# Mutational analysis of a minibinder against a Curtobacterium Nudix hydrolase domain

A phenylalanine on a strand of the target, with a second one in the loop just before it, gives this binding site a distinctly aromatic character. The target was a Nudix hydrolase domain-containing protein from Curtobacterium, and the binder was a 65-residue minibinder. All structures and effects on binding were computed, not measured.

Target sequence: MSTFRVPVRPTLAVWTSGGIFVDAARVPMGGTFRRGDAGWPGGAFHLVVTVCVYRADGTVLLTQRAPMKEFAFGWEFPGGSAFAGETGLAAACRELLEETNVTVEPEALRRVGRFIEETALVDLFVVQEPSGSAVRADPTEVMGSRWVSLSEVTALRQNGVMAEPWGPRLDALWPAAMASILAARMAL

Starting binder: MKKSQFKNAEAVYKRVKYDAETGDFTEEQYEYFKKELEKFADDPKAKEYLEKLEKYYEEWKKRNQ

In silico complex, binder last:
Amino acid sequence: MSTFRVPVRPTLAVWTSGGIFVDAARVPMGGTFRRGDAGWPGGAFHLVVTVCVYRADGTVLLTQRAPMKEFAFGWEFPGGSAFAGETGLAAACRELLEETNVTVEPEALRRVGRFIEETALVDLFVVQEPSGSAVRADPTEVMGSRWVSLSEVTALRQNGVMAEPWGPRLDALWPAAMASILAARMAL
Amino acid sequence: MKKSQFKNAEAVYKRVKYDAETGDFTEEQYEYFKKELEKFADDPKAKEYLEKLEKYYEEWKKRNQ
């Protein structure tokens, strides 16, 4: 894949340095787009991957955004944009590790859905916290982290506590995520 | 002046209340939420929310001195 190529419409792009344009069908169109560059292509999306890590006790990991980031102090699931040439699974593993120090294998992630935003395709994955993991928030990315119950996530949405983009994302994605987590816990 | 990332002043206040009441409140968050509430000067409730923010901040200072 080249470092930049103007894609055919509809076009998808990644918001990070070295990101990749993908169409709505997840086919990379080539090219890269750096966050903050002028000229974001019309109809382009970047792939955002997000990860709901759950524990055996049914709680899930939230992180609080660092003060210098957009939506500062907002609570969210860990995640970020995929790089150019990076699969959604690889991006999910990388972002989770970078923000929280949690290492998961790509095969352990289950995608529960996709939400379409104006400039992003947002995938939500679920994964069980690995044995022996120790969450350590990276202060350049997040202020900290908290394990909360499934019903608390719903309450946080209702009370406007989640980072603003997570309102519509949770409305679309959270029921399927809860169902997946509950089913996984019943099997063990 | 940059558009707020919050829908309205009430949305800002709900975040303030949660962070203050769960113990995740800092001086940096106080300054941030104050600026966000000031973006909603046309909302008559924003003054009320600013007063509540100041009360939470004073309580936080007492506990963290």

In the starting model, the target's two phenylalanines, F73 and F71, were met by different parts of the binder. Q29 and Y32 on binder helix 2 lay against F73, while Q5 in the binder's N-terminal loop lay against F71. R15 and Y18 on binder helix 1 contacted target V161, and binder D24 paired with target R146. Each candidate was built on the current lead, meaning the best design so far, and compared with it. All mutations were in the binder.

## Y32->F

Under Y32->F, the predicted affinity did not move. Phenylalanine rested against target A72 and F73 just as tyrosine had, which suggested that the ring supplied the contact and the hydroxyl added little. Y32 was retained.

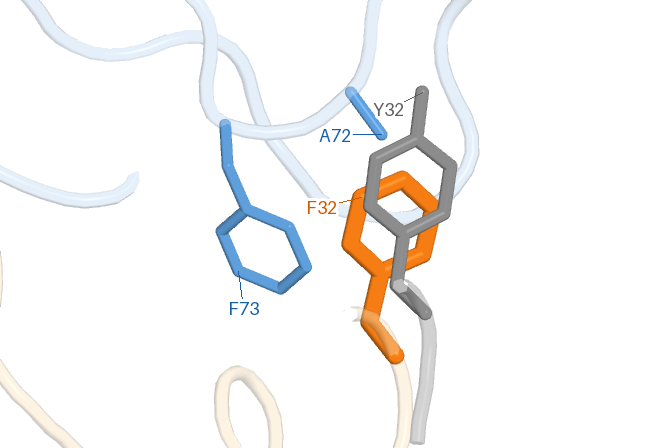
Y32->F beside target A72 and F73, with the old side chain in gray, the new one in orange and target residues in blue. Each close-up shows one of several predicted models, with close polar atoms joined by dashes; the text goes by what most predictions agree on, which may be fewer bonds.

## K7->R

With K7->R, modelled recognition of the target continued unaltered. The loop lysine had only grazed target E164, whereas arginine formed a salt bridge with it. Such pairs compete with water at a protein surface, which may explain the lack of benefit. The mutation was not kept.

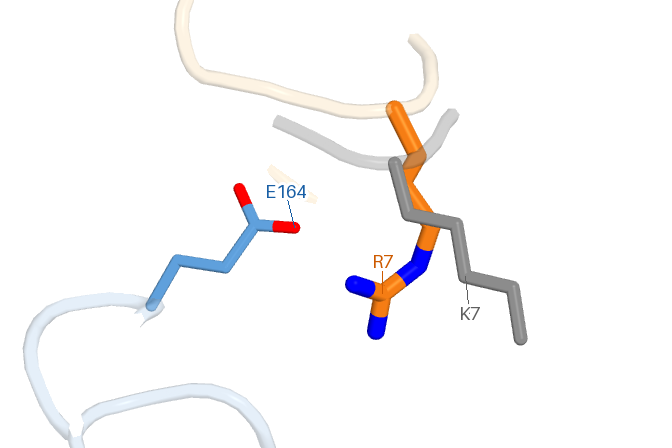
K7->R with target E164.

## K14->L

The K14->L candidate was predicted to bind equally well. On helix 1, lysine had made marginal contact with target N159 and V161, and leucine settled against N159. A polar asparagine probably offered little reward for a hydrophobic neighbour. K14 stayed.

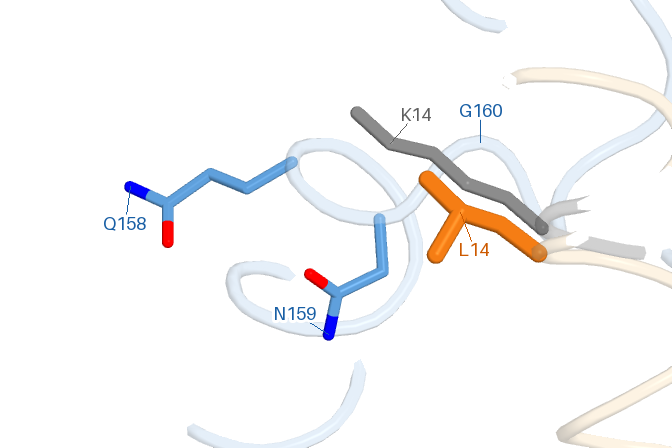
K14->L with target Q158, N159 and G160.

## Q5->S

Q5->S left the computed affinity about where it was. Glutamine had lain against target E70 and F71 and hydrogen-bonded to the F71 backbone, while the shorter serine kept only the side-on contact with F71. The lost interactions appeared to be dispensable in this pose. The starting design remained the current lead.

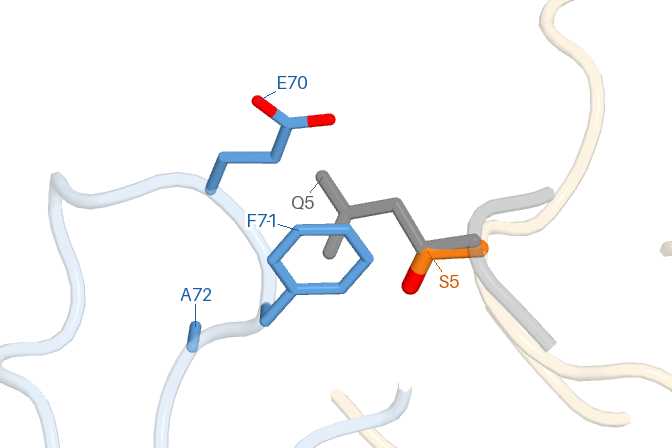
Q5->S with target E70, F71 and A72.

## Q29->R

After Q29->R, predicted recognition was essentially unchanged. Arginine preserved this helix 2 position's contact with target F73 and added a hydrogen bond to target Q64. Both side chains can lay their methylene groups against a ring, and the extra polar bond apparently added little. The mutation was set aside.

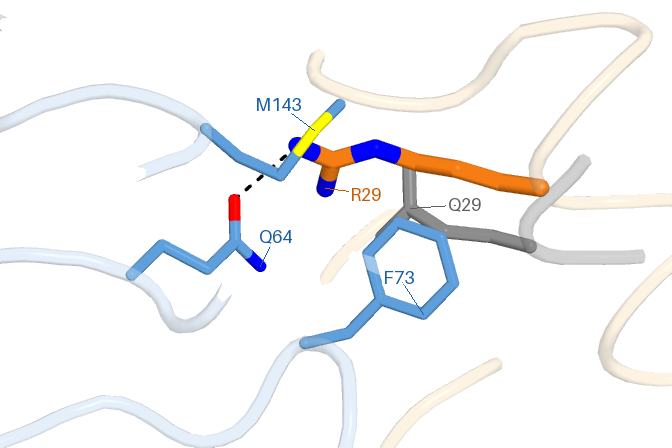
Q29->R with target Q64, F73 and M143.

## N8->S

With N8->S, the binder was predicted to bind better. Neither residue at this loop position touched the target consistently, but the pose shifted. Binder K3 came to rest on target F71, and binder Q5 exchanged its hydrogen bond to the F71 backbone for one to the backbone of target M162, also gaining contact with target A163. Binder Y18 lost contact with target W75.

The benefit therefore appeared indirect, perhaps arising from a change in the loop's preferred shape. This candidate became the current lead.

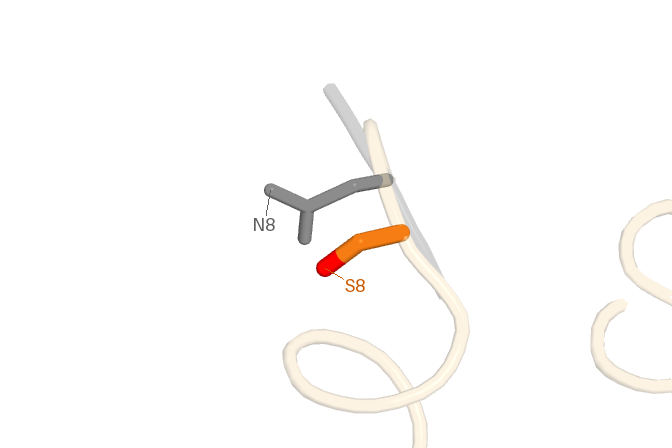
N8->S, with no target residue close enough to be drawn.

## Q29->I

Under Q29->I, the predicted affinity moved downward. Isoleucine still lay against target F73, so the local contact did not explain the decline. Elsewhere, binder R15 gained a hydrogen bond to the backbone of target V161, binder Y18 returned to target W75, and binder F33 reached F73.

However, the contacts that had arrived with N8->S disappeared: binder K3 left target F71, and binder Q5 left target M162 and A163. Those losses may have outweighed the gains. The current lead was unchanged.

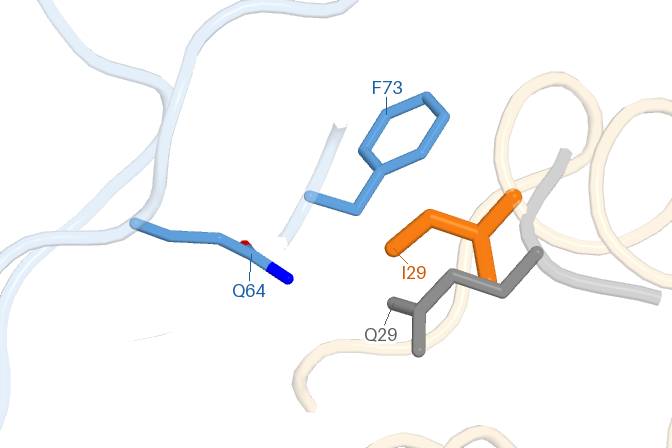
Q29->I with target Q64 and F73.

## E28->Q

With E28->Q, modelled recognition of the target improved. Glutamate and glutamine on helix 2 both lay against target P67 and F73, so the contacts showed no difference. The mutation removed a charge while keeping nearly the same shape, and a neutral amide is plausibly easier to shield from water beside two nonpolar rings. It was carried forward.

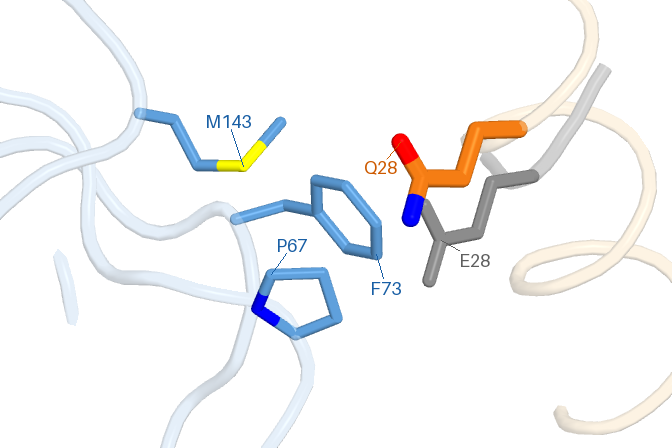
E28->Q with target P67, F73 and M143.

## S4->T

The S4->T candidate was predicted to bind worse. Serine had brushed target F71 and E164, and threonine brushed only F71. So small a change in contact hardly explained the result, although a side chain branched next to the backbone may have restricted the loop. S4 was retained.

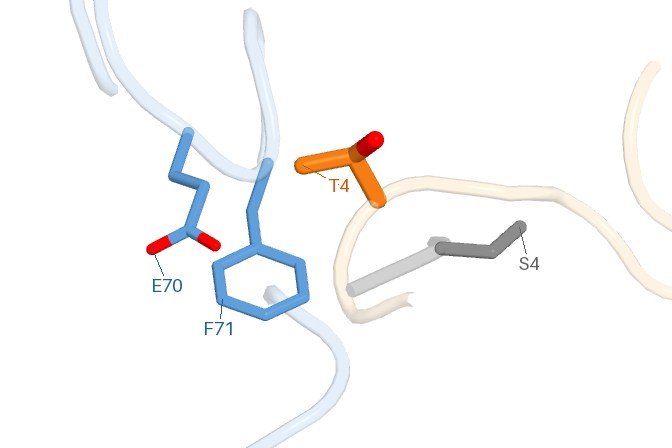
S4->T with target E70 and F71.

## F6->Y, Q29->I and F33->L

Under F6->Y, Q29->I and F33->L together, the computed affinity moved upward. In the N-terminal loop, F6 had only skimmed target G160, whereas Y6 lay against it and hydrogen-bonded to its backbone. Glycine leaves the main chain accessible, which suits a flat ring bearing a hydroxyl. On helix 2, I29 maintained the contact with target F73, and position 33 had no consistent target contact before or after.

The gain came despite several losses: the hydrogen bond from binder K14 to the backbone of target Q158, the contact of binder R15 with G160, and that of binder Y32 with target A72. No mutation could be credited individually, and Q29->I alone had been unfavorable in an earlier lead. All three were carried forward.

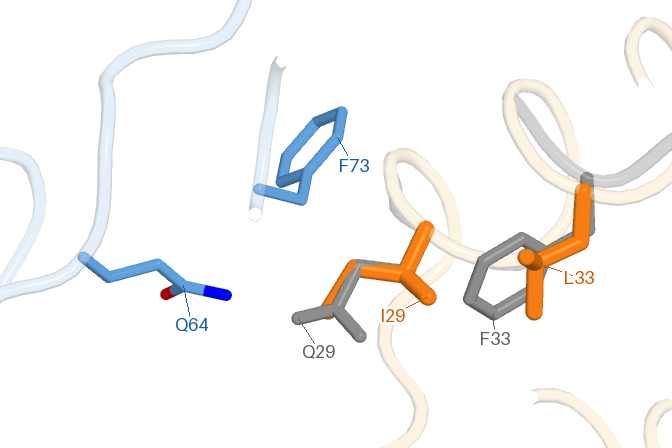
Q29->I and F33->L with target Q64 and F73.

## K39->F

After K39->F, predicted recognition deteriorated. Neither side chain at this helix 2 position engaged the target steadily. Binder Q5 nevertheless lost its hydrogen bond to the backbone of target M162 and its contact with target A163, bonding to the backbone of target A72 instead. How a distant mutation caused this was unclear, but the decline again coincided with Q5 leaving M162. K39 stayed.

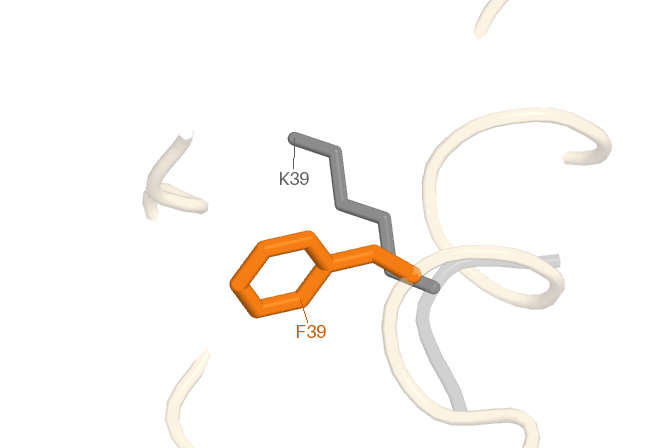
K39->F, with no target residue near enough to be shown.

## Q5->Y

With Q5->Y, the binder was predicted to bind far worse. In the current lead, glutamine sat against target F71, A163 and E164 and hydrogen-bonded to the backbones of M162 and E164. The tyrosine candidate could not be placed reliably, so its contacts were unknown.

Because serine had been tolerated here, albeit before the pose shifted, excess bulk was a plausible cause, possibly compounded by the loss of the amide's hydrogen bonds. Q5 was retained.

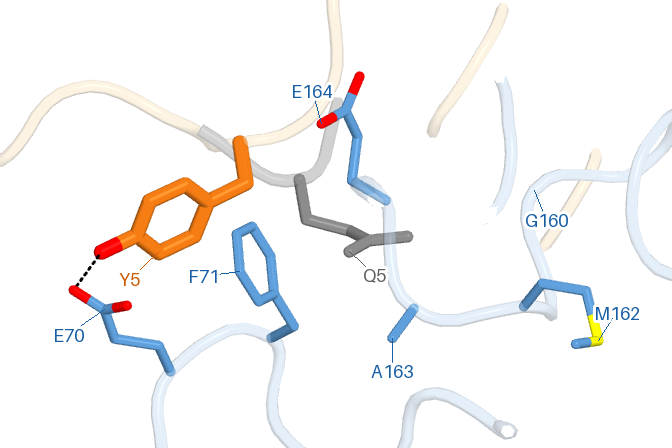
Q5->Y with target E70, F71, G160, M162, A163 and E164.

## S4->E

Under S4->E, the predicted affinity held steady. Like serine, glutamate only grazed target F71 and E164. Its tolerance suggested that the earlier decline with threonine had reflected branching near the backbone more than size. The mutation was not adopted.

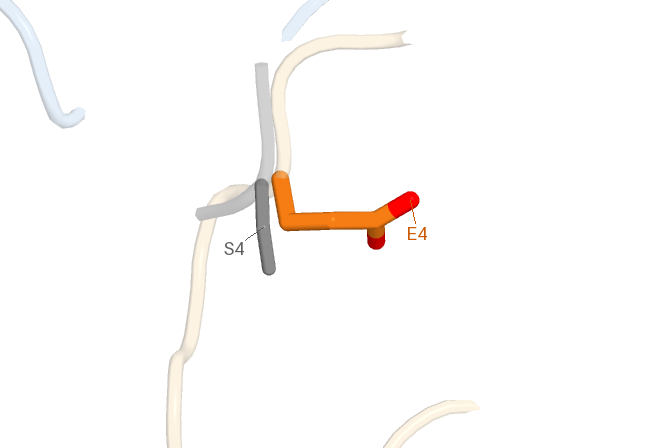
S4->E, with no target residue close enough to be drawn.

## K3->M

With K3->M, modelled recognition remained about the same. Both residues rested on target F71. Each offers a long, flexible, largely nonpolar stem to the ring, so the lysine's charge appeared unnecessary for this contact. K3 remained in the current lead.

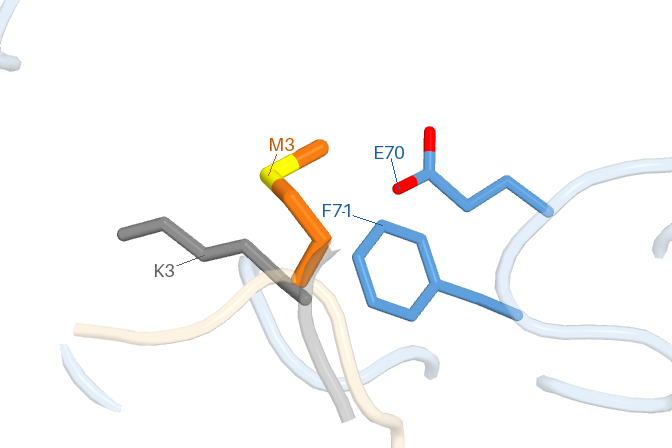
K3->M with target E70 and F71.

## D24->N

The D24->N candidate was expected to bind about as well as the current lead. Aspartate, in the loop between helices 1 and 2, had formed a salt bridge with target R146, and asparagine reduced this to a glancing contact. The charge pair therefore seemed to contribute little, in line with the result for K7->R. D24 was kept.

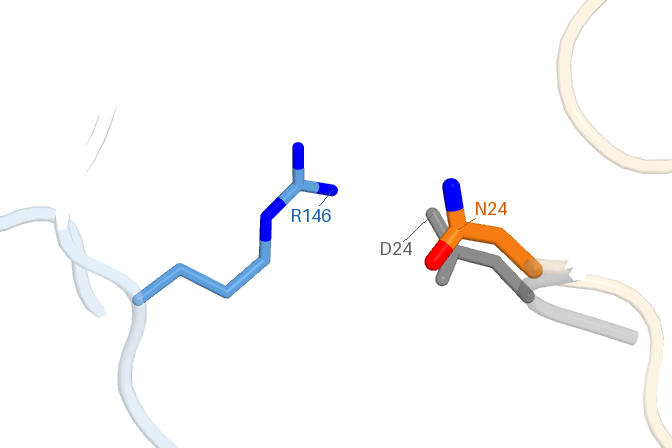
D24->N with target R146.

## Y6->Q

Under Y6->Q, the computed affinity fell sharply. Tyrosine had covered target G160 and hydrogen-bonded to its backbone, and with glutamine no dependable binding arrangement emerged. Glutamine can also donate hydrogen bonds, and phenylalanine had supported a bound pose in earlier leads, so the aromatic ring was probably the important feature. Y6 was retained.

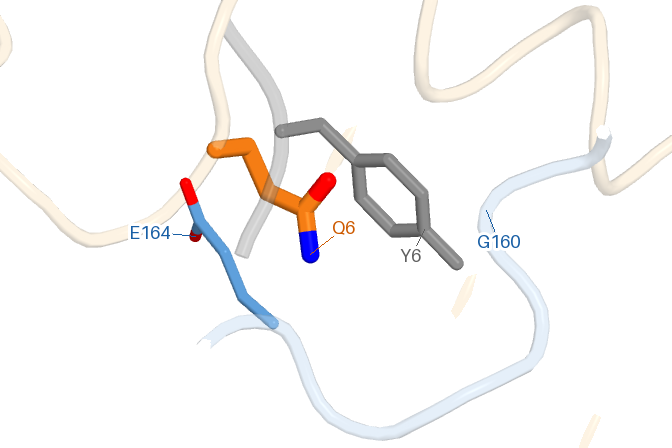
Y6->Q with target G160 and E164.

## F25->L

With F25->L, predicted recognition of the target improved. Neither residue at this position, in the loop before helix 2, made a lasting target contact, so the contacts did not explain the gain. The smaller side chain may have adjusted the binder's internal packing. This candidate became the current lead.

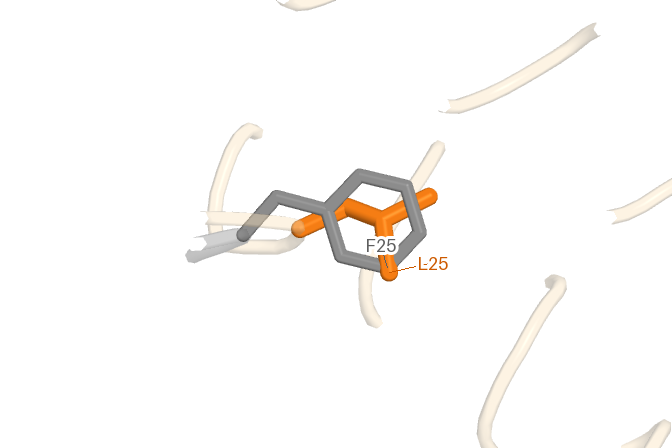
F25->L, with no target residue near enough to be shown.

## Final design

The F25->L candidate was the best overall. It carried F6->Y, N8->S, F25->L, E28->Q, Q29->I and F33->L, was predicted to bind far better than the starting design, and had a confidently modelled interface.

Final binder: MKKSQYKSAEAVYKRVKYDAETGDLTEQIYEYLKKELEKFADDPKAKEYLEKLEKYYEEWKKRNQ

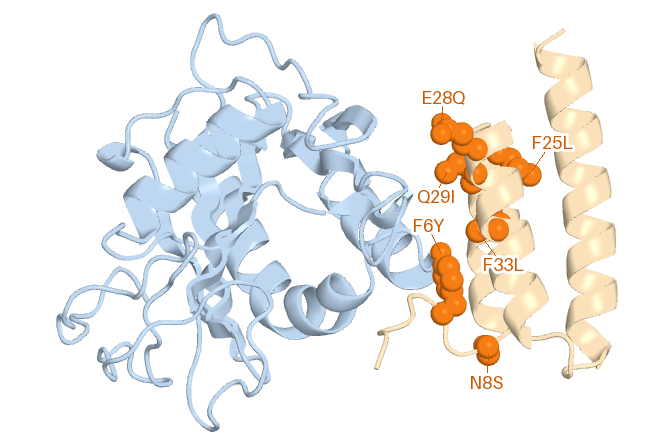
The final complex, with the target in pale blue, the binder in pale orange and side chains that differ from the start as orange spheres.

## What the predictions favor against this target

The predictions favored an N-terminal loop seated between target F71 and the target segment from G160 to E164. Binder position 6 called for an aromatic ring, with tyrosine also able to bond to the G160 backbone. Position 5 suited a slender glutamine reaching the M162 and E164 backbones, and two unfavorable candidates shared the loss of its M162 bond. At position 3, either lysine or methionine served against F71.

Target F73 was covered by binder Q28, I29 and Y32. A neutral amide was preferred to an acid at position 28, and either tyrosine or phenylalanine served at position 32. Isoleucine at position 29 was supported only in combination with F6->Y and F33->L.

Helix 1 supplied the remaining major contacts. Binder R15 hydrogen-bonded to the backbones of target F73 and N159, binder K14 lay against N159, and binder Y18 lay against target L156, N159 and V161. R15 and Y18 were never mutated, so their requirements remained untested.

The predictions argued against tyrosine at binder position 5, loss of the ring at position 6, threonine at position 4 and phenylalanine at position 39. Salt bridges to target E164 and R146 made little computed difference. By contrast, the smaller S8 and L25 each improved predicted binding without steady target contact, probably by influencing how the binder presented its interface residues.